# Mutating an antibody Fv against a Drexlerviridae tail fiber protein

The target is a tail fiber protein from Drexlerviridae, possibly a single domain of it.

Target sequence: MRKLTRDEERFKSCLKKSKSKTIHLSTNGSQLFWYFKDVDQTGWHPETITDLIRDDLIQIRLMVGGGAGVAYYQGITWSK

Starting Fv, numbered sequentially along each chain: VH: EVQLQQSGAELVRPGALVKLSCKASGFTLTNSWVHWVKQRPEQGLELIGWINIKFGATIYDPKFQDKASITADTSSNTAYLQLSSLTSEDTAVYYCARTGGERIWYWGQGTTLTVSS VL: DIKMTQSPSSMSASLGESVTITCKASRDIGVALSWYQQKPWKSPKTLIYYTTDLADGVPSRFSGSGSGQDYSLTISSLESDDTATYYCLQDLGQIDTFGSGTKLELK

In silico complex, binder last:
Amino acid sequence: MRKLTRDEERFKSCLKKSKSKTIHLSTNGSQLFWYFKDVDQTGWHPETITDLIRDDLIQIRLMVGGGAGVAYYQGITWSK
Amino acid sequence: EVQLQQSGAELVRPGALVKLSCKASGFTLTNSWVHWVKQRPEQGLELIGWINIKFGATIYDPKFQDKASITADTSSNTAYLQLSSLTSEDTAVYYCARTGGERIWYWGQGTTLTVSS
Amino acid sequence: DIKMTQSPSSMSASLGESVTITCKASRDIGVALSWYQQKPWKSPKTLIYYTTDLADGVPSRFSGSGSGQDYSLTISSLESDDTATYYCLQDLGQIDTFGSGTKLELK
């Protein structure tokens, strides 16, 4: 089991707070980021989410959108 | 304490452009979603779109993509809805509404727009 | 996008009765469902958010339930002040969508 980065620990904490268990992809004009609509002060670089998925630290029940600027990942659970 | 004060009623001609405002107090726009909602006479509620300044995102329902422009000015804590190429179909009450992380909607009082020849 | 099918479109009921209004989502929206009350010439008022949570100041005779795609608002012990149009809203997707509304009239 690997050590979590600071951003990964923050994601884990925000996931606990979220009732929807859903993150959305957006942009601020220069960068893409993931965020919870139902948790204040959120935002993660796509690499953070990709690393969590690759290392089996989170499971995602449904990936919607994926193209053309509108995407969300629903039913997120922490594996351990 | 969270309040949204919308601009006054507008009577405009077809083809014109109008800019409606929604001034926030009790919170800052930076950490909020501000939604714009249209309600035609005796009709239901339709989302036009929303803005979130922190995330740098503005999203439109496809029906309004070519009709509406949503902006905000953080120095005045005010959100704006601009409507172009007005027709009688744009006659409606327009609401702004704010949400935060708790997903509770706080509604403005609405602005009546009448498009008449 | 996520479609919301609300029923009935209108209904009449008597003081003291209970009524139930339903919304069906075109896909699973989890807890991301809210209910609003709108009286003539007024802006909508939040009744319920997160499917079941009452907004501040809303009487406990209003209750929400549901999960997945099927959601209900129940109003028990109807009062004359409950005459209004009721809307559901999903905010799971990027584009929030409302139900078409239910006009409730007291006899």

All structures and binding outcomes here are computational predictions, and none has been measured.

## Step 1

Isoleucine in place of VL Arg27 (CDR-L1) and leucine in place of VL Tyr50 (CDR-L2) together rank worse than the starting design. The arginine only grazes target Val64 and Tyr72, while the tyrosine rests against target Lys19. The mutant cannot be placed reliably on the target, so neither mutation can be singled out, and both are dropped.

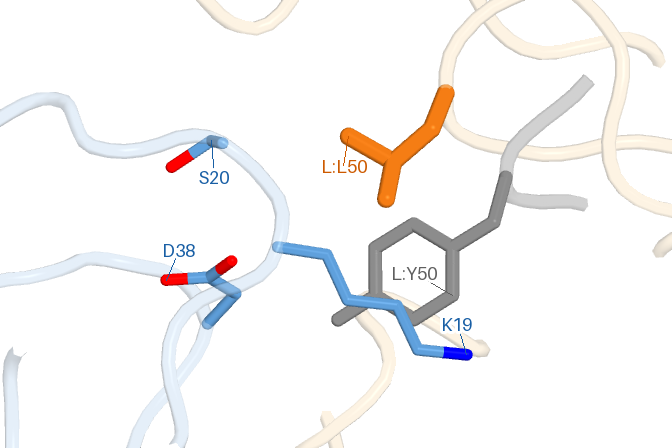
Leucine in place of VL Tyr50 near target Lys19, Ser20 and Asp38, with the old side chain gray, the new one orange and target residues blue. Each close-up shows one of several predicted models, with close polar atoms joined by dashes; the text counts only contacts that most of the models share.

## Step 2

Valine in place of VH Asn31 (CDR-H1) leaves predicted affinity about the same. The asparagine hydrogen-bonds to target Gln41, whereas valine has no polar side-chain group and makes no lasting contact. That bond therefore seems to contribute little. The starting design stays.

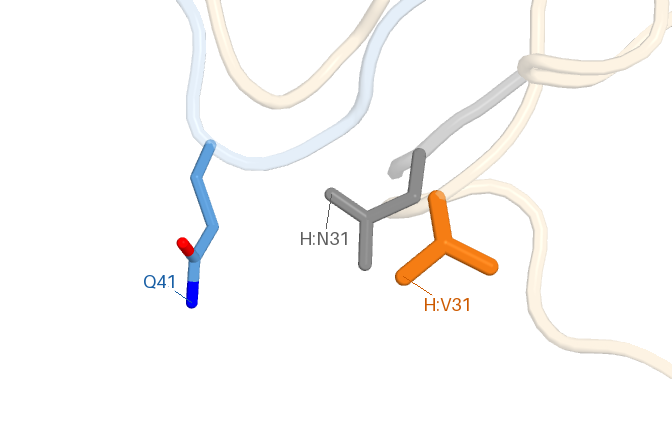
Valine in place of VH Asn31, shown with target Gln41.

## Step 3

With leucine in place of VH Ala57 (CDR-H2), predicted affinity rises. Alanine hardly reaches target Ser26 and Thr27, but leucine packs against target Ser26 and Tyr35, plausibly filling spare room over these strands.

Nearby, VH Trp50 gains packing on target Tyr35, and VH Phe55 gains a backbone hydrogen bond to target Asn28. VL Arg27 settles against target Val64, while VL Asp28 loses its bonds to target Arg61 and Gln74. This becomes the best design so far.

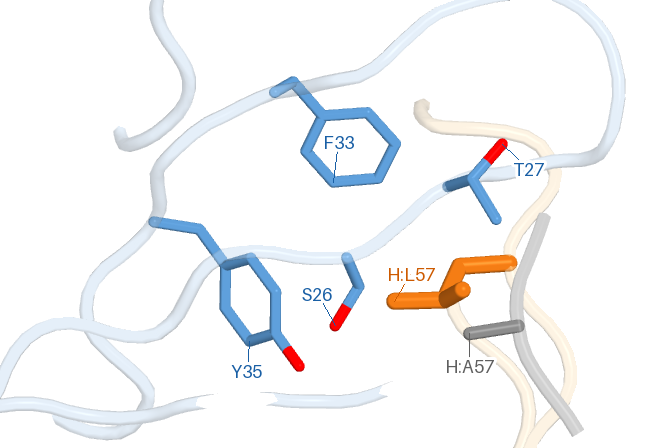
Leucine in place of VH Ala57, with target Ser26, Thr27, Phe33 and Tyr35.

## Step 4

Tyrosine in place of VL Asp28 (CDR-L1), combined with phenylalanine in place of VL Leu92 (CDR-L3), ranks far worse. Beforehand, the aspartate only brushes target Gln74, and the leucine lies against target Thr22 and Tyr72 with a backbone hydrogen bond to target His24. Two added rings may crowd this surface, but the mutant yields no dependable binding geometry to examine. Both mutations are discarded.

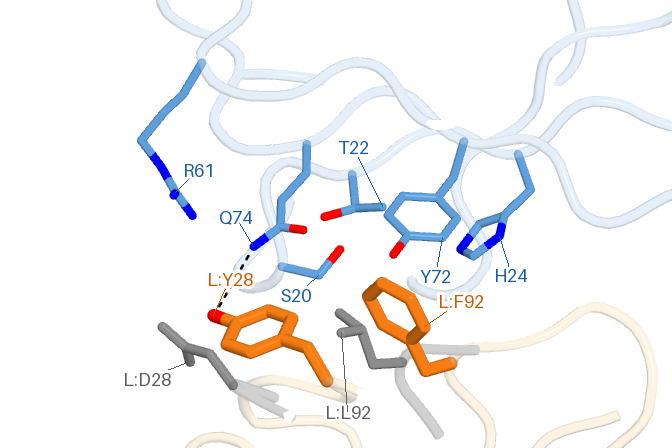
Tyrosine in place of VL Asp28 and phenylalanine in place of VL Leu92, with target Thr22, His24, Arg61, Tyr72 and Gln74.

## Step 5

Leucine in place of VH Phe55 (CDR-H2), together with threonine in place of VL Gly93 (CDR-L3), outperforms the best design so far in silico. Leucine keeps the packing on target Phe33 and Thr42 and adds Tyr35, giving up contact with target Gly43 and the backbone bond to Asn28. Threonine preserves glycine's backbone hydrogen bond to target Lys37 and supplies a side chain that meets target Tyr72.

VL Asp28 also recovers its bonds to target Arg61 and Gln74, and VL Gln94 switches its hydrogen bond from target Ser26 to Tyr35. Either mutation could account for the gain, and both are carried forward.

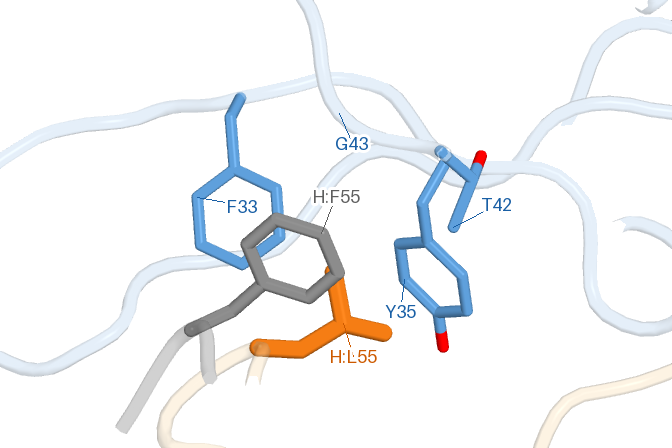
Leucine in place of VH Phe55, with target Phe33, Tyr35, Thr42 and Gly43.

## Step 6

Lysine in place of VH Arg103 (CDR-H3) is expected to hurt binding. Arginine sits close to the like charge of target Lys37, but it hydrogen-bonds to that residue's backbone and packs against both it and target Asp38. Lysine retains only the Asp38 contact. Losing the hold on Lys37 probably outweighs a hydrogen bond regained between VL Gln94 and target Ser26. Arginine stays.

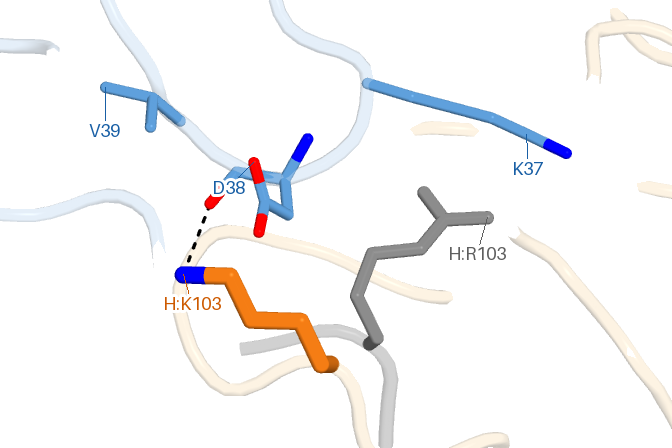
Lysine in place of VH Arg103, with target Lys37, Asp38 and Val39.

## Step 7

Predicted affinity falls with phenylalanine in place of VH Leu57. Both side chains lie against target Ser26, Phe33 and Tyr35, so the contacts do not explain the difference. A rigid ring may simply fit here less comfortably than leucine, which is retained.

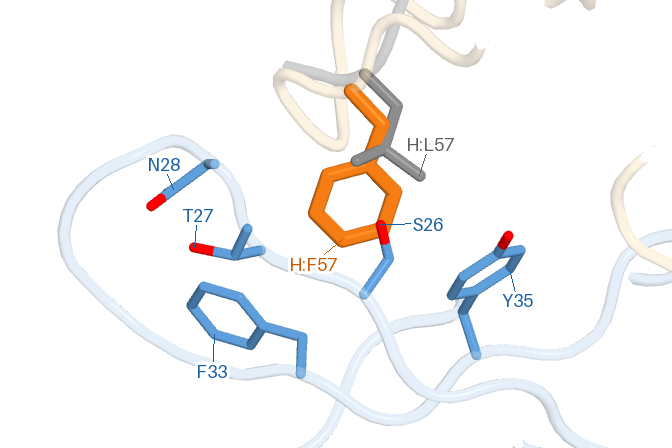
Phenylalanine in place of VH Leu57, with target Ser26, Phe33 and Tyr35.

## Step 8

Valine in place of VH Leu55 underperforms in silico. One carbon shorter, it still meets target Phe33 and Tyr35 but no longer reaches Thr42. Both leucine and the original phenylalanine touch that target loop residue, which suggests that reach matters at this position. Leucine stays.

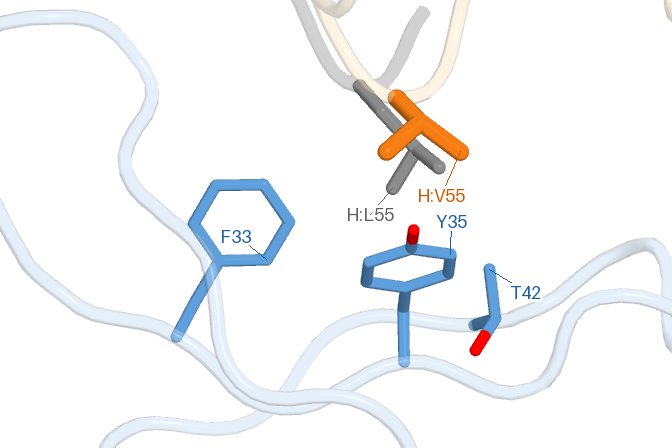
Valine in place of VH Leu55, with target Phe33, Tyr35 and Thr42.

## Step 9

Valine in place of VL Leu92 makes no appreciable difference to the ranking. The packing on target Thr22 and the backbone hydrogen bond to target His24 both survive, so a smaller aliphatic side chain appears sufficient. Next door, VL Asp91 exchanges its backbone bond to target Lys37 for a salt bridge. The mutation is not adopted.

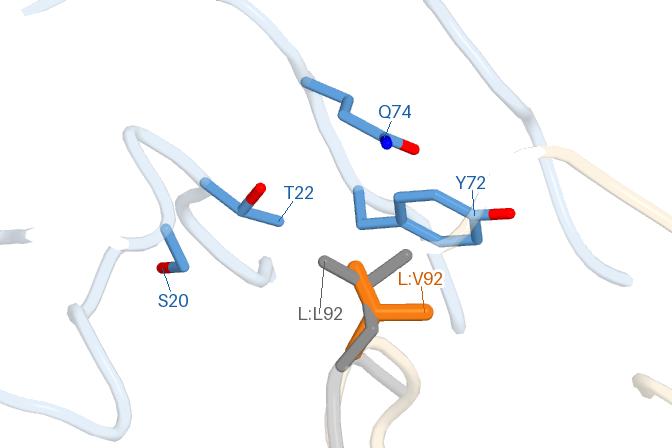
Valine in place of VL Leu92, with target Ser20, Thr22, Tyr72 and Gln74.

## Step 10

The design with methionine in place of VL Arg27 ranks worse. Arginine skims target Val64 and Tyr72, methionine skims only Tyr72, and VL Gln94 picks up a hydrogen bond to target Ser26. Such faint differences explain little. A long, charged side chain may suit this spot better than a nonpolar one, which would also fit the isoleucine in step 1. Arginine is kept.

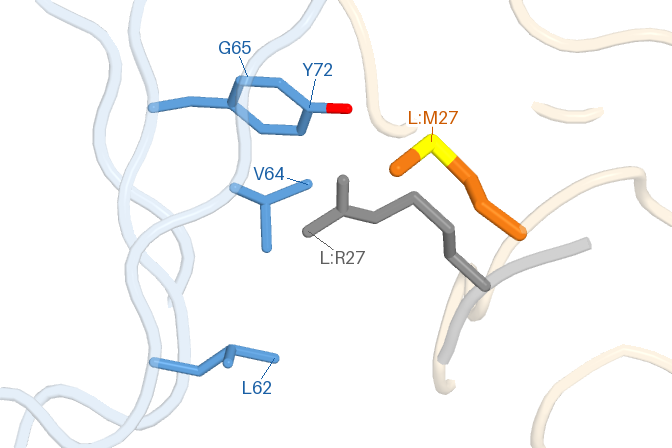
Methionine in place of VL Arg27, with target Val64 and Tyr72.

## Step 11

Asparagine in place of VH Trp33 (CDR-H1), paired with leucine in place of VH Arg103, is expected to help binding. Tryptophan packs against target Tyr35 and Lys37, whereas asparagine just grazes Lys37. Leucine gives up arginine's hydrogen bond but keeps the packing on target Lys37 and Asp38, and VH Glu102 gains a backbone-to-backbone hydrogen bond with that aspartate.

One reading is that leucine removes charge repulsion while preserving the Lys37 contact that lysine loses in step 6. Neither mutation is tested alone, so the credit cannot be divided. Both enter the best design so far.

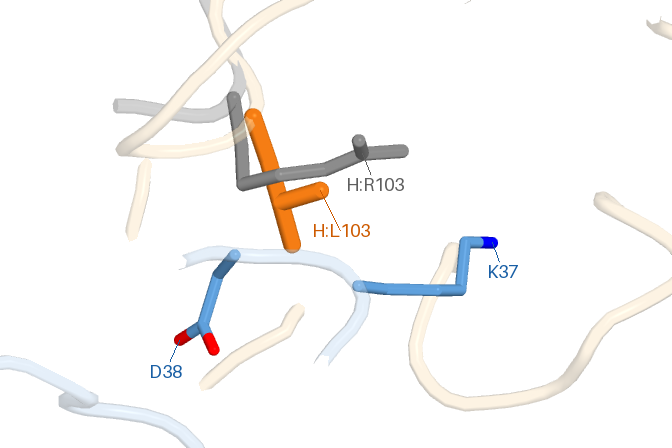
Leucine in place of VH Arg103, with target Lys37 and Asp38.

## Step 12

Predicted affinity falls sharply with phenylalanine in place of VL Leu92, this time on its own. The ring keeps leucine's contacts with target Thr22 and His24 and adds Tyr72 and Gln74. However, VL Asp28 loses its backbone bond to target Gln74, VL Thr93 leaves target Tyr72, and VL Gln94 comes off target His24 while gaining a bond to Ser26.

Since valine is tolerated, the likely problem is bulk that displaces neighbors. This mutation may also have been enough to cause the result in step 4. Leucine remains.

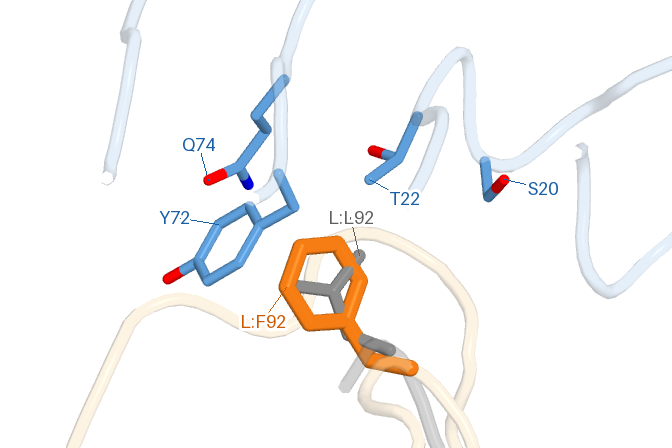
Phenylalanine in place of VL Leu92, with target Ser20, Thr22, Tyr72 and Gln74.

## Step 13

Aspartate in place of VL Ala32 (CDR-L1) ranks better. Alanine has no persistent partner, while aspartate rests against target Ser20 and hydrogen-bonds to it. A carboxylate is a good acceptor for a serine hydroxyl, and its charge may also suit this lysine-rich stretch of the target.

In addition, VL Arg27 gains a hydrogen bond to target Tyr72 and VL Leu92 gains packing on target Gln74, although VH Gly101 loses its backbone bond to target Asp40. The mutation is carried forward.

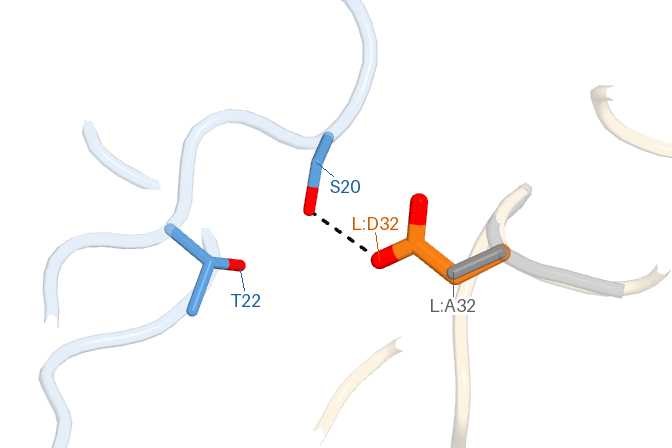
Aspartate in place of VL Ala32, with target Ser20 and Thr22.

## Step 14

With threonine in place of VL Gly30 (CDR-L1), the design underperforms in silico. Glycine lightly touches target Gln74, and threonine adds only glancing contacts with target Ser20 and Arg61. VL Leu92 loses its packing on target Tyr72, while VH Trp50 gains some on target Lys37. The branched side chain may disturb the loop without gripping anything firmly, so glycine stays.

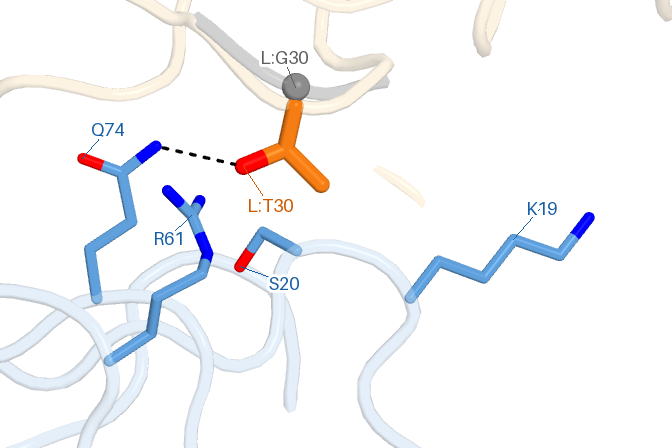
Threonine in place of VL Gly30, with target Ser20, Arg61 and Gln74.

## Step 15

Serine in place of VH Glu102 (CDR-H3) and glutamate in place of VL Gln94 (CDR-L3) leave predicted affinity essentially level. Either residue at VH 102 scarcely meets target Asp38. At VL 94, glutamate has nearly the shape of glutamine and reproduces its packing on target His24 and Tyr35 and its hydrogen bond to Tyr35.

VH Gly101 regains its bond to target Asp40 and VL Asp91 forms a salt bridge with target Lys37, with no net benefit. Neither mutation is kept.

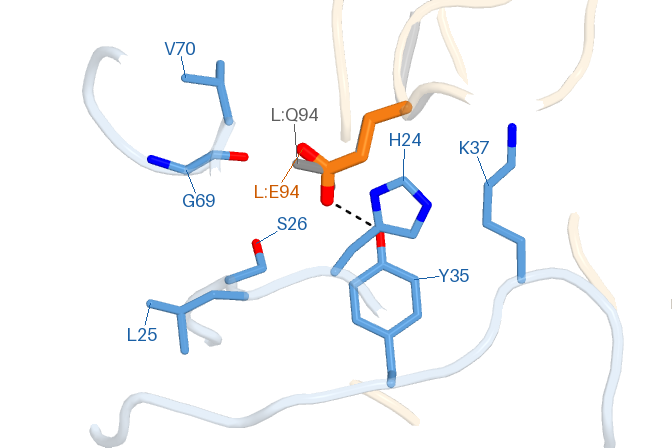
Glutamate in place of VL Gln94, with target His24, Tyr35 and Lys37.

## Step 16

Aspartate in place of both VH Asn31 and VH Leu57 is expected to hurt binding badly. At VH 31, a faint contact with target Asp40 becomes a close approach of two negative charges. At VH 57, aspartate touches and hydrogen-bonds to target Ser26 but abandons leucine's packing on target Phe33 and Tyr35. Repulsion and lost hydrophobic contact are both plausible causes, and the pair is rejected.

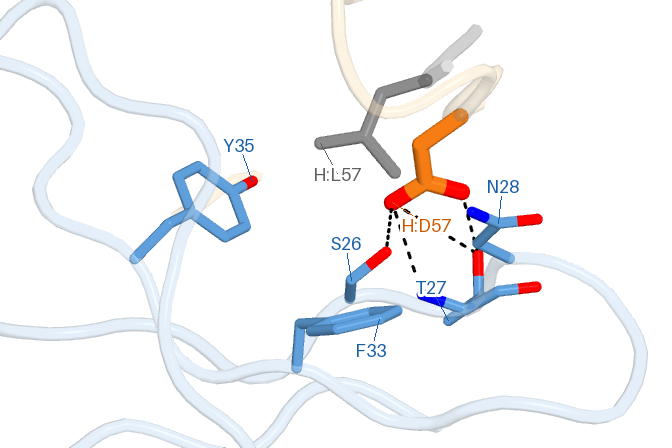
Aspartate in place of VH Leu57, with target Ser26, Phe33 and Tyr35.

## Step 17

Arginine in place of VL Tyr50, along with valine in place of VL Gln94, ranks far worse. The tyrosine lies against target Lys19 and hydrogen-bonds to target Asp38. The glutamine packs against target His24 and Tyr35 and hydrogen-bonds to the latter. Arginine could repel Lys19, and valine cannot make that side-chain bond, but the mutant has no trustworthy bound arrangement in which to check either idea. Neither mutation is retained.

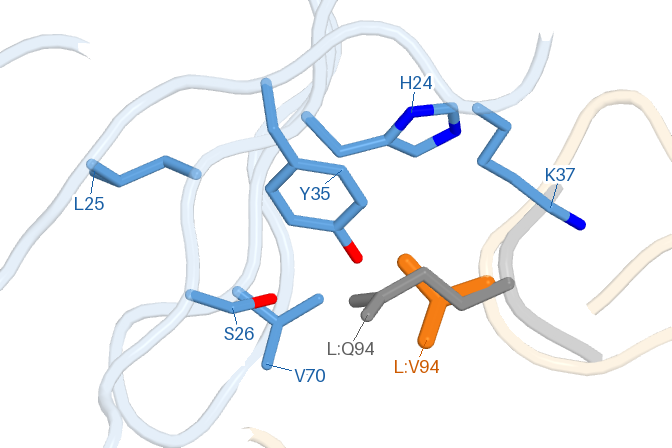
Valine in place of VL Gln94, with target His24, Tyr35 and Lys37.

## The final design

The best design overall comes from step 13. It carries VH Asn33, Leu55, Leu57 and Leu103, plus VL Asp32 and Thr93. It ranks far better than the start in silico, and its predicted interface is of moderate confidence.

Final sequence: VH: EVQLQQSGAELVRPGALVKLSCKASGFTLTNSNVHWVKQRPEQGLELIGWINIKLGLTIYDPKFQDKASITADTSSNTAYLQLSSLTSEDTAVYYCARTGGELIWYWGQGTTLTVSS VL: DIKMTQSPSSMSASLGESVTITCKASRDIGVDLSWYQQKPWKSPKTLIYYTTDLADGVPSRFSGSGSGQDYSLTISSLESDDTATYYCLQDLTQIDTFGSGTKLELK

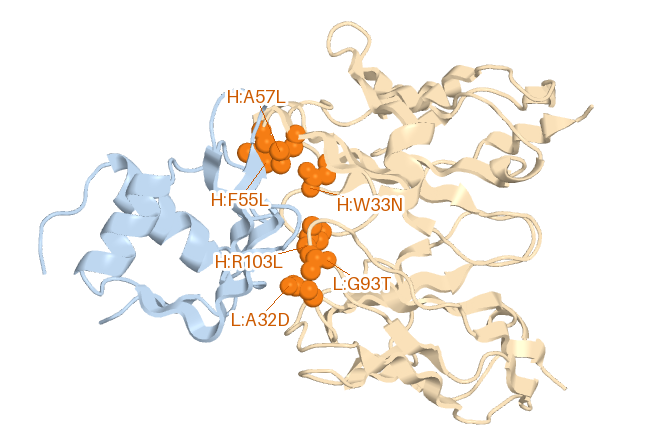
The whole final complex, with the target pale blue, the binder pale orange and side chains that differ from the start as orange spheres.

## What this target wants from a binder

The predictions favor medium-sized hydrophobic side chains over target Phe33 and Tyr35. Leucine at VH 57 outranks both alanine and phenylalanine, and leucine at VH 55 reaches target Thr42 where valine falls short. VH Trp50 adds further packing on target Tyr35.

Around target Lys37, the favored design offers a salt bridge from VL Asp96, backbone hydrogen bonds from VL Asp91 and Thr93, and uncharged packing from VH Leu103, whose benefit is seen only alongside VH Asn33. In CDR-L3, leucine or valine suits VL 92, and glutamine, or probably glutamate, suits VL 94.

Polar partners complete the modelled interface. VL Asp32 bonds to target Ser20, VL Arg27 to target Tyr72 and VL Tyr50 to target Asp38. Salt bridges join VL Asp28 to target Arg61, VL Asp53 to target Lys19 and VH Lys54 to target Asp40, though these are not tested individually.

The predictions most strongly disfavor phenylalanine at VL 92, and also argue against threonine at VL 30, methionine at VL 27 and lysine at VH 103. Paired mutations suggest, less certainly, that aspartate at VH 31 or 57 and replacements for VL Tyr50 are best avoided.